The target was a DUF5659 domain-containing protein from unclassified Synechococcales, possibly a single domain of a longer chain. Its binding site spanned several strands, the neighbouring loops and a helical face, mixing hydrophobic side chains with charged and polar ones. The binder was an antibody Fv, numbered sequentially along each chain. All structures and binding outcomes here came from computation, and none was measured.

Target sequence: MALSDEELLAYASAWGFRCEADALGIMEIYPPRDSEADWKMMQRGDRWVLFAHGEPQLNFYLDDVLKFLKQRRSA

Starting antibody: VH: EVQLLESGGGLVQPGGSLRLSCAASGFTFSSSDMSWVRQAPGKGLEWVSAISHNSDFIYYADSVKGRFTISRDNSKNTLYLQMNSLRAEDTAVYYCAKGGGSPFILDFWGQGTLVTVSS VL: DIVMTQSPDSLAVSLGERATINCKSSQSFLPPDLLELALAWYQQKPGQPPKLLIYWASTRASGVPDRFSGSGSGTDFTLTISSLQAEDVAVYYCQQIRISQNTFGQGTKVEIK

Structure prediction before any mutation:
Amino acid sequence: MALSDEELLAYASAWGFRCEADALGIMEIYPPRDSEADWKMMQRGDRWVLFAHGEPQLNFYLDDVLKFLKQRRSA
Amino acid sequence: EVQLLESGGGLVQPGGSLRLSCAASGFTFSSSDMSWVRQAPGKGLEWVSAISHNSDFIYYADSVKGRFTISRDNSKNTLYLQMNSLRAEDTAVYYCAKGGGSPFILDFWGQGTLVTVSS
Amino acid sequence: DIVMTQSPDSLAVSLGERATINCKSSQSFLPPDLLELALAWYQQKPGQPPKLLIYWASTRASGVPDRFSGSGSGTDFTLTISSLQAEDVAVYYCQQIRISQNTFGQGTKVEIK
């Protein structure tokens, strides 16, 4: 069963990540507010793109985004 | 079972052109990113090109940019590589490879097709 | 561009002994907590296409034996075969998988001593 965007964002929010829409309604996921981490995830079509230092670095499928966030959630 | 079968390799003169095909089966081709990776005889691996499942994102190594064109036909489950202005250093076995959970992680590879560029 | 350099170029290891292969990037290319995401390892046996062993620096691909493990930090990454088996004779490649650059190391040949 494939994960939906809505399910992903629900997990991200529950795990303390910030989920925001940009001016065009494109969803973004950021580290928690008190984190010093320097990344964000932007929805691009059916992919999510990980940005670091303001540059696109990695493409993820939804399941990869979930794994990435799960590994970085607060204990 | 995942199968990738490359074809279209052969002997070609410098400056010539060749079109490689990769027939895919055993997975949902239209949902997978694909890459071409080459290996010169007795040498290491060199990533050549990648294309997203819907062709929205296309990437090339600098060594082939402007000369090679990757494409796909999802209705035929086929990946293509058009190689123009071939040079001796393009001589290699060309592998078709399937992206896994991340687009550039190549979890299944075909057997390869040999391209020889020689006068 | 980031060059991925492996060491050694070849090594011979007795059956059941540990084999260690290093892969070093010419520069740091991601924040430290993200570097693992850009690194994969492949095995290529003679006459065969490559096979994915490890992705995200330390995650074993499906069907890969526990004797294979990956680690790394900063610019230095390691593939370890904890107890070399005869079927592990192969060339091993590391790979950087970023959007801006997708490159392999030059390979490390592993043989039975």
């Amino acid at each position: 069963m494939a994960l939906s965007d809505e399910e992903l964002l629900a997990y991200a929010s529950a795990w303390g990540f910030r989920c925001e829409a940009d001016a065009l309604g494109i969803m973004e996921i950021y580290p928690p507010r008190d984190s010093e981490a320097d990344w964000k995830m932007m929805q691009r079509g059916d992919r999510w793109v990980l940005f670091a230092h303001g540059e696109p670095q990695l493409n993820f499928y939804l399941d990869d985004v979930l794994k990435f966030l799960k590994q970085r959630r607060s204990a | 079972e995942v199968q990738l079968l490359e074809s279209g390799g052969g002997l070609v003169q410098p400056g010539g052109s060749l079109r490689l095909s990769c027939a895919a089966s055993g997975f949902t081709f239209s949902s997978s990113d694909m890459s071409w990776v080459r290996q010169a005889p007795g040498k290491g691996l060199e990533w050549v090109s990648a294309i997203s499942h819907n062709s929205d994102f296309i990437y090339y190594a600098d060594s082939v940019k402007g000369r090679f064109t990757i494409s796909r036909d999802n209705s035929k489950n086929t990946l293509y590589l058009q190689m123009n202005s071939l040079r001796a250093e393009d001589t290699a076995v060309y592998y078709c490879a399937k992206g896994g959970g991340s687009p550039f992680i190549l979890d299944f590879w075909g057997q390869g097709t040999l391209v020889t560029v020689s006068s | 561009d980031i060059v991925m350099t492996q060491s050694p170029d070849s090594l011979a290891v007795s059956l059941g002994e540990r084999a260690t292969i290093n892969c070093k990037s010419s520069q740091s290319f991601l924040p430290p907590d993200l570097l693992e995401l850009a690194l994969a390892w492949y095995q290529q046996k003679p006459g065969q296409p490559p096979k994915l062993l490890i992705y995200w620096a330390s995650t074993r691909a499906s069907g890969v034996p526990d004797r294979f493990s990956g680690s790394g930090s900063g610019t230095d990454f390691t593939l370890t075969i904890s107890s070399l088996q005869a079927e592990d004779v192969a060339v091993y490649y590391c790979q950087q998988i970023r959007i801006s650059q997708n490159t392999f190391g030059q390979g490390t040949k592993v043989e039975i001593k």

Below, antibody residues carry VH or VL, and residues without a chain label belong to the target. At the start, VH met the polar region around D46, R47, N59 and Y61, while VL covered Q57, L58 and the helix bearing F68. Each candidate was built from, and compared with, the parent sequence, meaning the best design up to that point.

The first candidate combined VL L37N and VL R98S. The CDR-L1 leucine had rested against L58 and F68, and the CDR-L3 arginine had hydrogen-bonded to Q57. It was far inferior by the score. No reliable binding arrangement emerged. A polar amide probably suited the hydrophobic patch poorly, although the shorter serine could also have contributed.

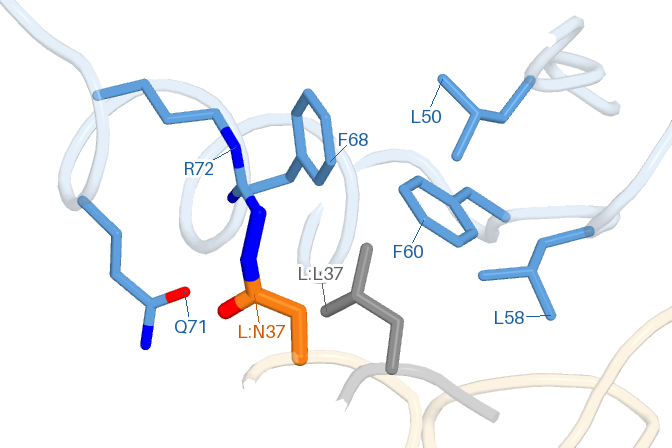
VL L37N near target L58, F60 and F68, with the old side chain in gray, the new one in orange and target residues in blue. Only one of the repeated predictions is pictured each time, with dashes for its possible hydrogen bonds; a bond that most other predictions lack is treated as absent in the text.

VH S52N in CDR-H2 was paired with VL T59D in CDR-L2, replacing residues that only grazed R47 and K67, respectively. Predicted binding was essentially unchanged, and the parent sequence stayed. The aspartate formed a salt bridge with K67, but the asparagine found no stable partner and VL W56 lost contact with Q71. Gain and loss may have cancelled.

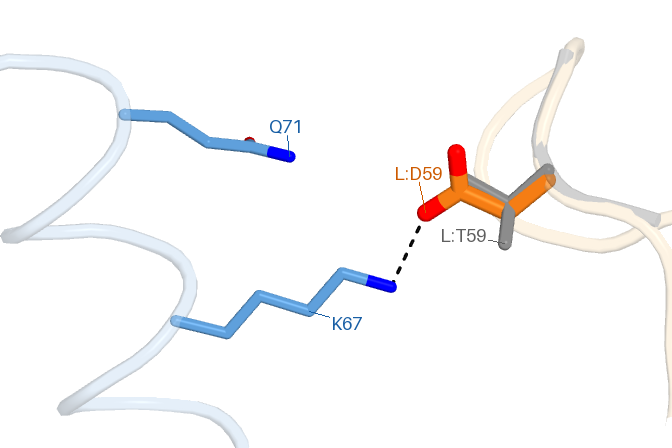
VL T59D beside target K67 and Q71.

VL P31M and VL L37P both altered CDR-L1, where the proline had leaned on A52 and H53 and the leucine on L58 and F68. This candidate was expected to be a weaker binder. Its placement on the target was uncertain. Removing one proline and adding another plausibly changed the loop's shape, since proline restricts the backbone.

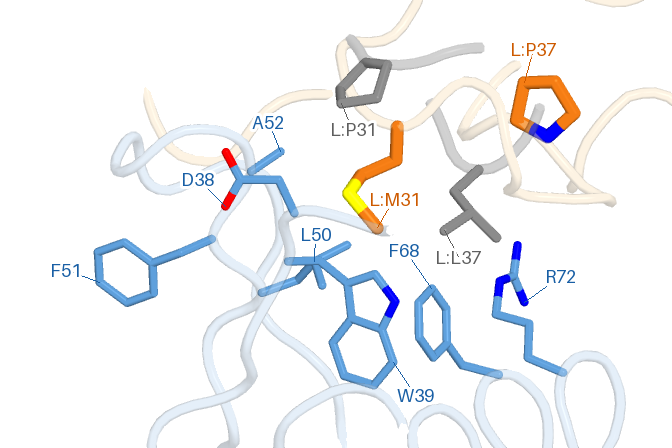
VL P31M and VL L37P with target D38, W39, A52 and F68.

Next came VH S52P and VH G100L, at positions that had just brushed R47 and Y61. By the score, the result was far inferior. The complex could not be modelled with confidence. Proline may have strained CDR-H2, or leucine may have crowded a spot in CDR-H3 that only glycine fitted.

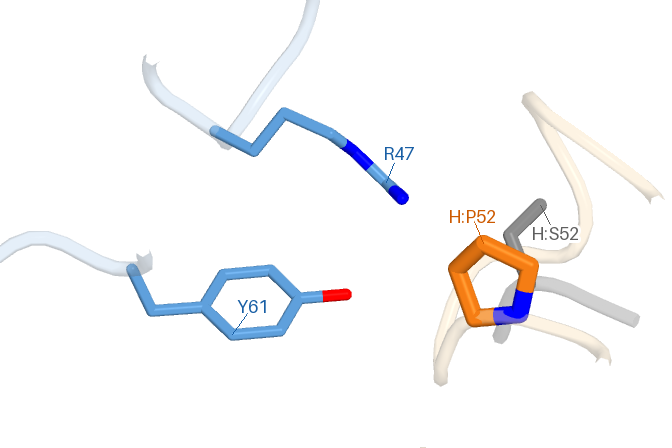
VH S52P near target R47 and Y61.

VH S102G removed a CDR-H3 serine that had hydrogen-bonded to the N59 backbone and, through its own backbone, to D64. Alongside it, VL I97Q replaced an isoleucine at the edge of L58. The score was about level, so neither was kept. Glycine made only slight contact with N59 and Y61, glutamine still skimmed L58, and VL W56 lost Q71. The serine's bonds apparently added little here, unless the glutamine compensated.

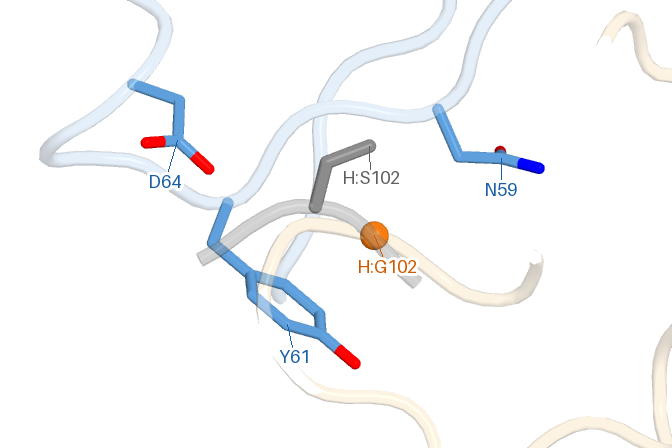
VH S102G with target N59, Y61 and D64.

VL L37V shortened the side chain lying on L58 and F68, and VL S100G changed a CDR-L3 residue with no lasting target contact. The candidate was superior by the score and became the parent sequence. Valine sat against F60 and F68, while glycine remained out of contact. VH S102 gained a hydrogen bond to D64, VH P103 reached Y61 and VL F29 reached Q57, though VL L34 left L50. A compact hydrophobe may have let the antibody settle better, but added flexibility from glycine could also have helped.

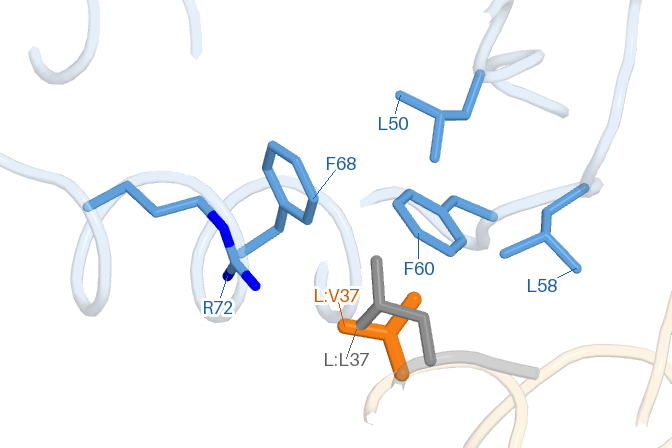
VL L37V among target L58, F60 and F68.

Two tryptophans entered with VH S102W and VL L34W. The serine had hydrogen-bonded to D64, and the CDR-L1 leucine had touched W39, F68 and R72. The model predicted a weaker binder. VL W34 kept those partners and added L50, but VH W102 merely pressed against D64. Packing of VH H53 on D46 disappeared, as did a hydrogen bond from VL T59 to K67. The extra bulk seemed to cost polar interactions worth more than the added surface.

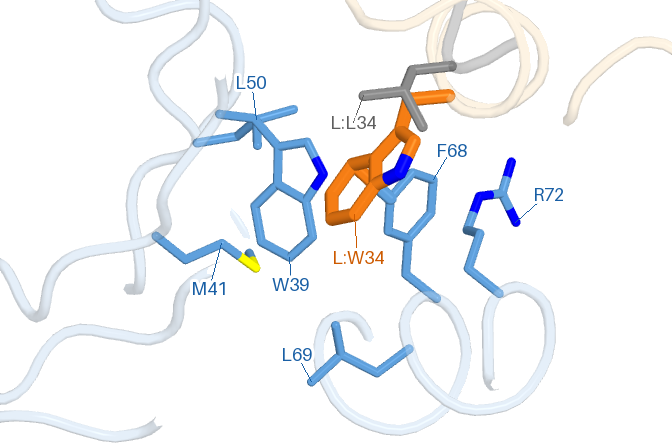
VL L34W with target W39, L50, F68 and R72.

VL P31F replaced a proline now only lightly touching D38, A52 and H53, while VL V37I lengthened the valine on F60 and F68. This pair proved inferior by the score. Phenylalanine lay against D38 and H53, and isoleucine added L58. However, VL F29 lost Q57, and VL L34 traded W39 and R72 for L50. The larger residues had probably shifted CDR-L1, so their own gains came at their neighbours' expense.

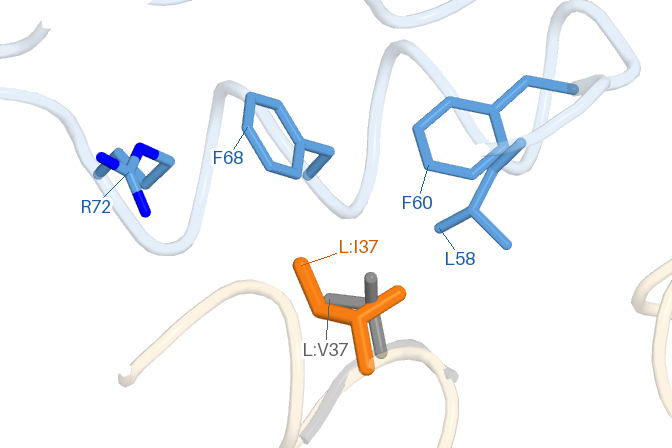
VL V37I with target L58, F60 and F68.

VH F57K and VL W56N each replaced an aromatic residue. The CDR-H2 phenylalanine had covered R47, and the CDR-L2 tryptophan had spread across F60, D64, K67, F68 and Q71. A much weaker binder was expected. No dependable complex was obtained. Asparagine could hardly fill the tryptophan's space, and lysine would have brought positive charge near R47, so either might have been responsible.

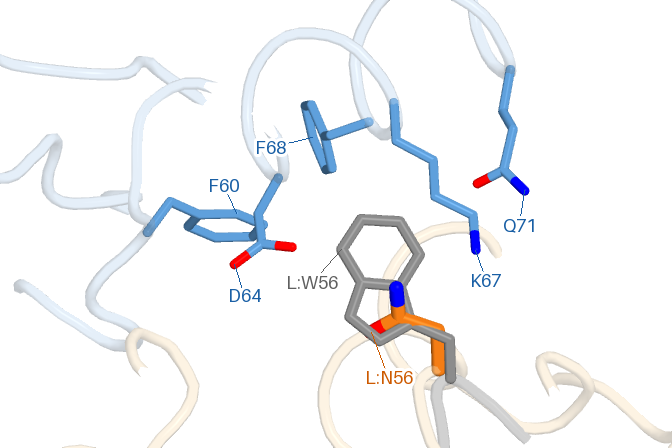
VL W56N facing target F60, D64, K67, F68 and Q71.

VL W56Y put a smaller aromatic at that same broad contact, together with VH P103H, whose proline had nestled against N59, F60 and Y61. The candidate was inferior by the score. Its binding geometry was unresolved. Tyrosine may have covered too little of the helix, or histidine may have disturbed the close fit of CDR-H3.

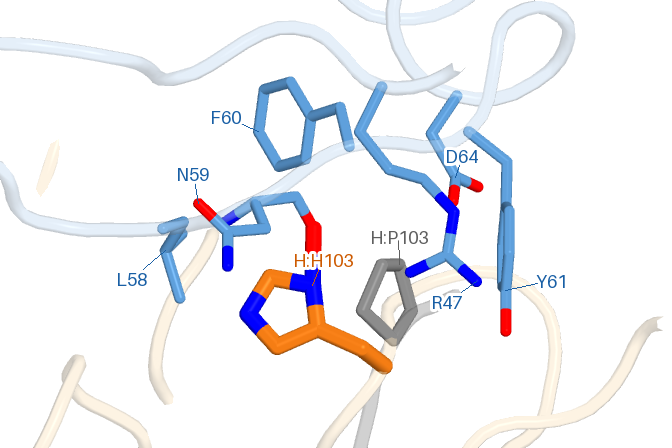
VH P103H near target N59, F60 and Y61.

VH S102R and VL R98Y replaced the hydrogen-bond partners of D64 and Q57, respectively. Predicted binding was far weaker. The model found no convincing way to dock the antibody. Although arginine could in principle pair with D64, it may have been too large there, as tryptophan may have been. The rigid tyrosine was another possible cause.

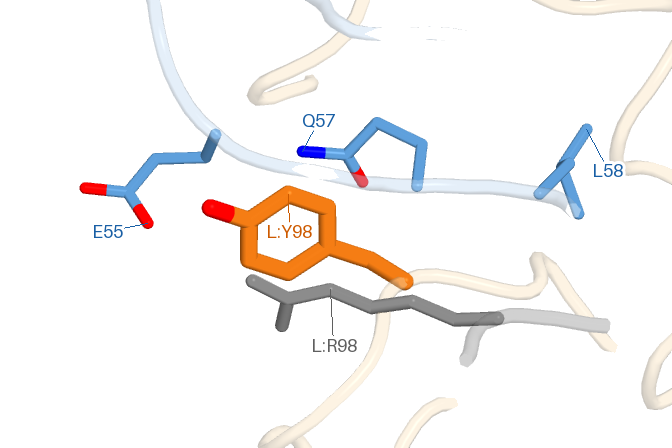
VL R98Y near target E55, Q57 and L58.

VL T59D returned, this time with VL R98K. In the current parent sequence, the threonine hydrogen-bonded to K67 and the arginine to Q57. The candidate was expected to be a stronger binder, and both substitutions were carried forward. Aspartate again made a salt bridge with K67, while lysine only brushed Q57 and L58. Charge pairing was an appealing explanation, but the same bridge had earlier appeared without a net gain, so the lysine or the changed background may have mattered.

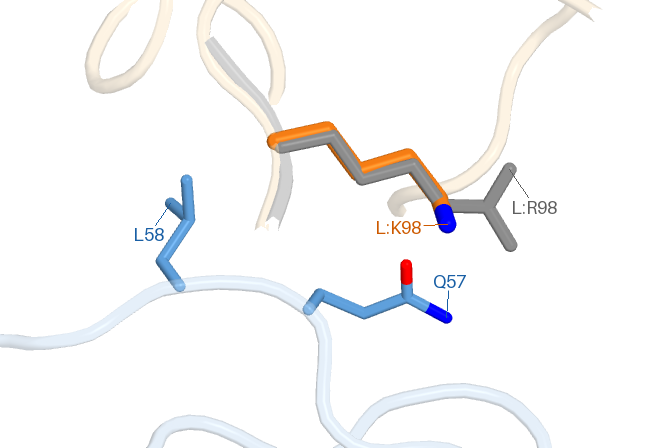
VL R98K beside target Q57 and L58.

VH P103I replaced the proline on N59, F60 and Y61. VL I99L altered a CDR-L3 residue that lay along P56, Q57, L58 and N59 and made a main-chain hydrogen bond with Q57. The score marked this candidate as inferior. Leucine preserved all those interactions, whereas VH I103 lost steady contact and its neighbour VH S102 lost the bond to D64. This suggested that proline held CDR-H3 in a useful shape, consistent with the histidine candidate.

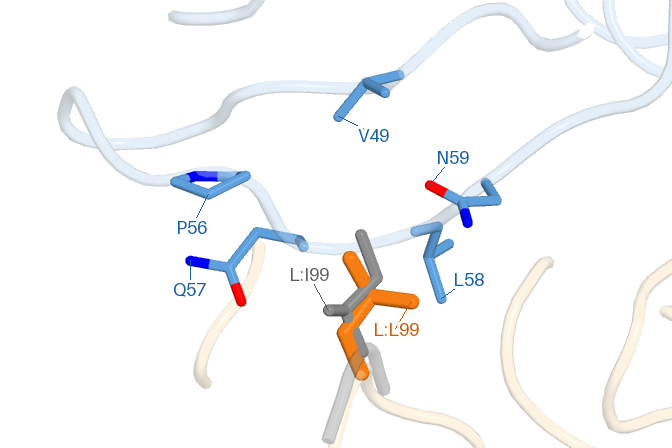
VL I99L along target P56, Q57, L58 and N59.

VH Y59A removed a CDR-H2 tyrosine hydrogen-bonded to N59, and VL P31A removed the proline skirting D38, A52 and H53. Weaker binding was predicted. VH A59 no longer reached the target, and VL A31 only grazed H53. VH F57 lost R47 and VL L34 lost R72. New contacts from VH H53 to R47, VL V37 to L58 and VL K98 to Q57 apparently did not make up for the missing bond and packing.

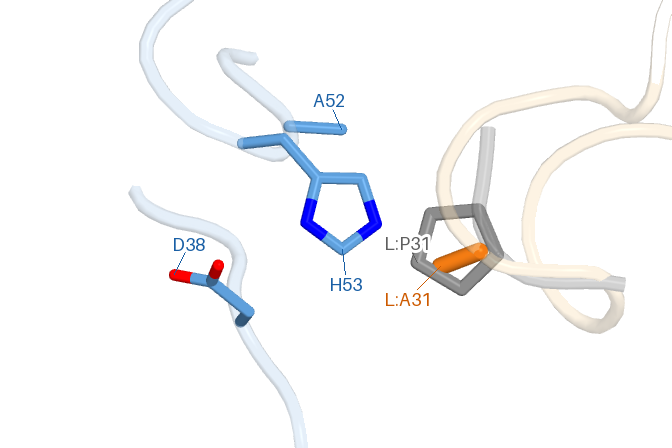
VL P31A near target D38, A52 and H53.

VH G99P in CDR-H3 and VL P32S in CDR-L1 changed residues with no consistent target contact. This candidate was superior by the score and took over as the parent sequence. The new proline lightly touched Y61, serine stayed clear of the target, and VH D33 gained packing against Y61. Such small contact changes explained little, though stiffening CDR-H3 or relaxing CDR-L1 could have helped indirectly.

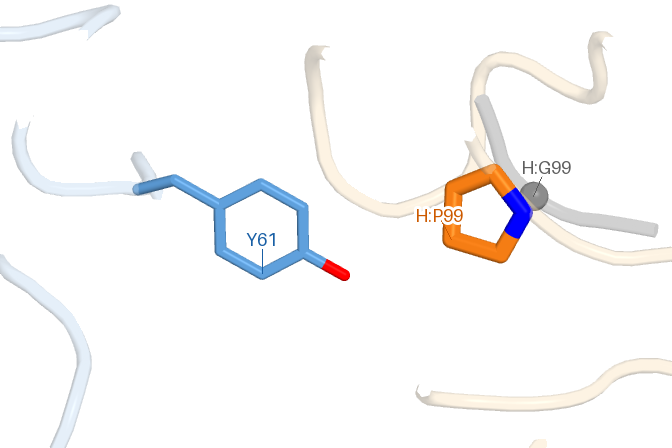
VH G99P beside target Y61.

VH F57Y added a hydroxyl to a ring then just touching R44, D46 and R47, while VL K98L replaced the lysine at the margin of Q57 and L58. The outcome was far inferior by the score. Tyrosine only skimmed R44 and G45. Leucine packed against Q57 and L58, and VL V37 also reached L58, but VL F29, VL L30 and VL L34 lost Q57, L58 and R72, respectively. Leucine may have displaced CDR-L1, although the tyrosine's share remained unknown.

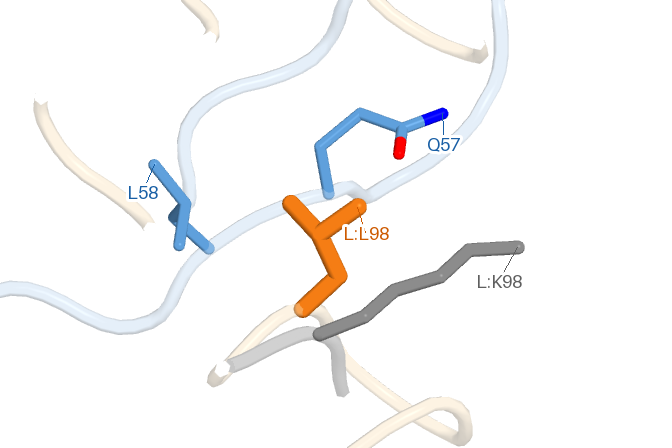
VL K98L against target Q57 and L58.

VH S52N was tried again, now with VL E36Y. The serine had made marginal contact with R47, and the CDR-L1 glutamate had formed a salt bridge with R72. The candidate was expected to be a stronger binder, and both substitutions were retained. This time asparagine hydrogen-bonded to D46, while tyrosine bonded to Q71 and R72 and also lay against R72. VH F57 gained R44, VH F104 gained N59 and VL F29 gained L58, though VL D33 lost its backbone bond to R72. Tyrosine's mix of ring surface and hydroxyl plausibly outweighed the salt bridge, but the asparagine's contribution could not be separated.

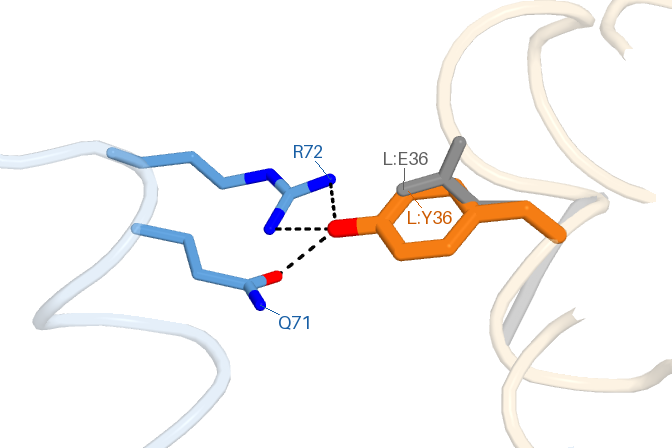
VL E36Y with target Q71 and R72.

That candidate was the best overall, far superior to the start by the score and with a confidently modelled interface. It carried VH S52N and G99P, and VL P32S, E36Y, L37V, T59D, R98K and S100G.

Final antibody: VH: EVQLLESGGGLVQPGGSLRLSCAASGFTFSSSDMSWVRQAPGKGLEWVSAINHNSDFIYYADSVKGRFTISRDNSKNTLYLQMNSLRAEDTAVYYCAKPGGSPFILDFWGQGTLVTVSS VL: DIVMTQSPDSLAVSLGERATINCKSSQSFLPSDLLYVALAWYQQKPGQPPKLLIYWASDRASGVPDRFSGSGSGTDFTLTISSLQAEDVAVYYCQQIKIGQNTFGQGTKVEIK

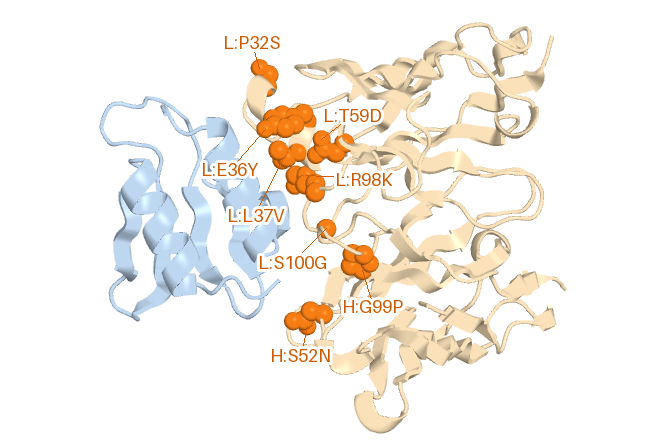
The whole final complex, with the target in pale blue, the antibody in pale orange and side chains that differ from the start as orange spheres.

For this target, the predictions favored a closely fitted hydrophobic centre: broad VL W56 and compact VL V37 on F60 and F68, VL L34 near W39, and VL F29, L30 and I99 along the strand bearing Q57 and L58. Around it they favored matched polar partners: VH D33 for R47 and Y61, VH N52 and H53 for D46, VH Y59 for N59, VL D59 for K67, and VL Y36 for Q71 and R72. VH F57 supplied an aromatic face for R44 and R47.

The preferred loops kept proline at VH 103 and VL 31, a small residue at VH 102 and a long, basic side chain at VL 98. The predictions argued against shrinking VL W56, placing asparagine or proline at VL 37, and adding bulk that displaced neighbouring contacts. Because substitutions were always tested in pairs, each of these preferences remained an inference.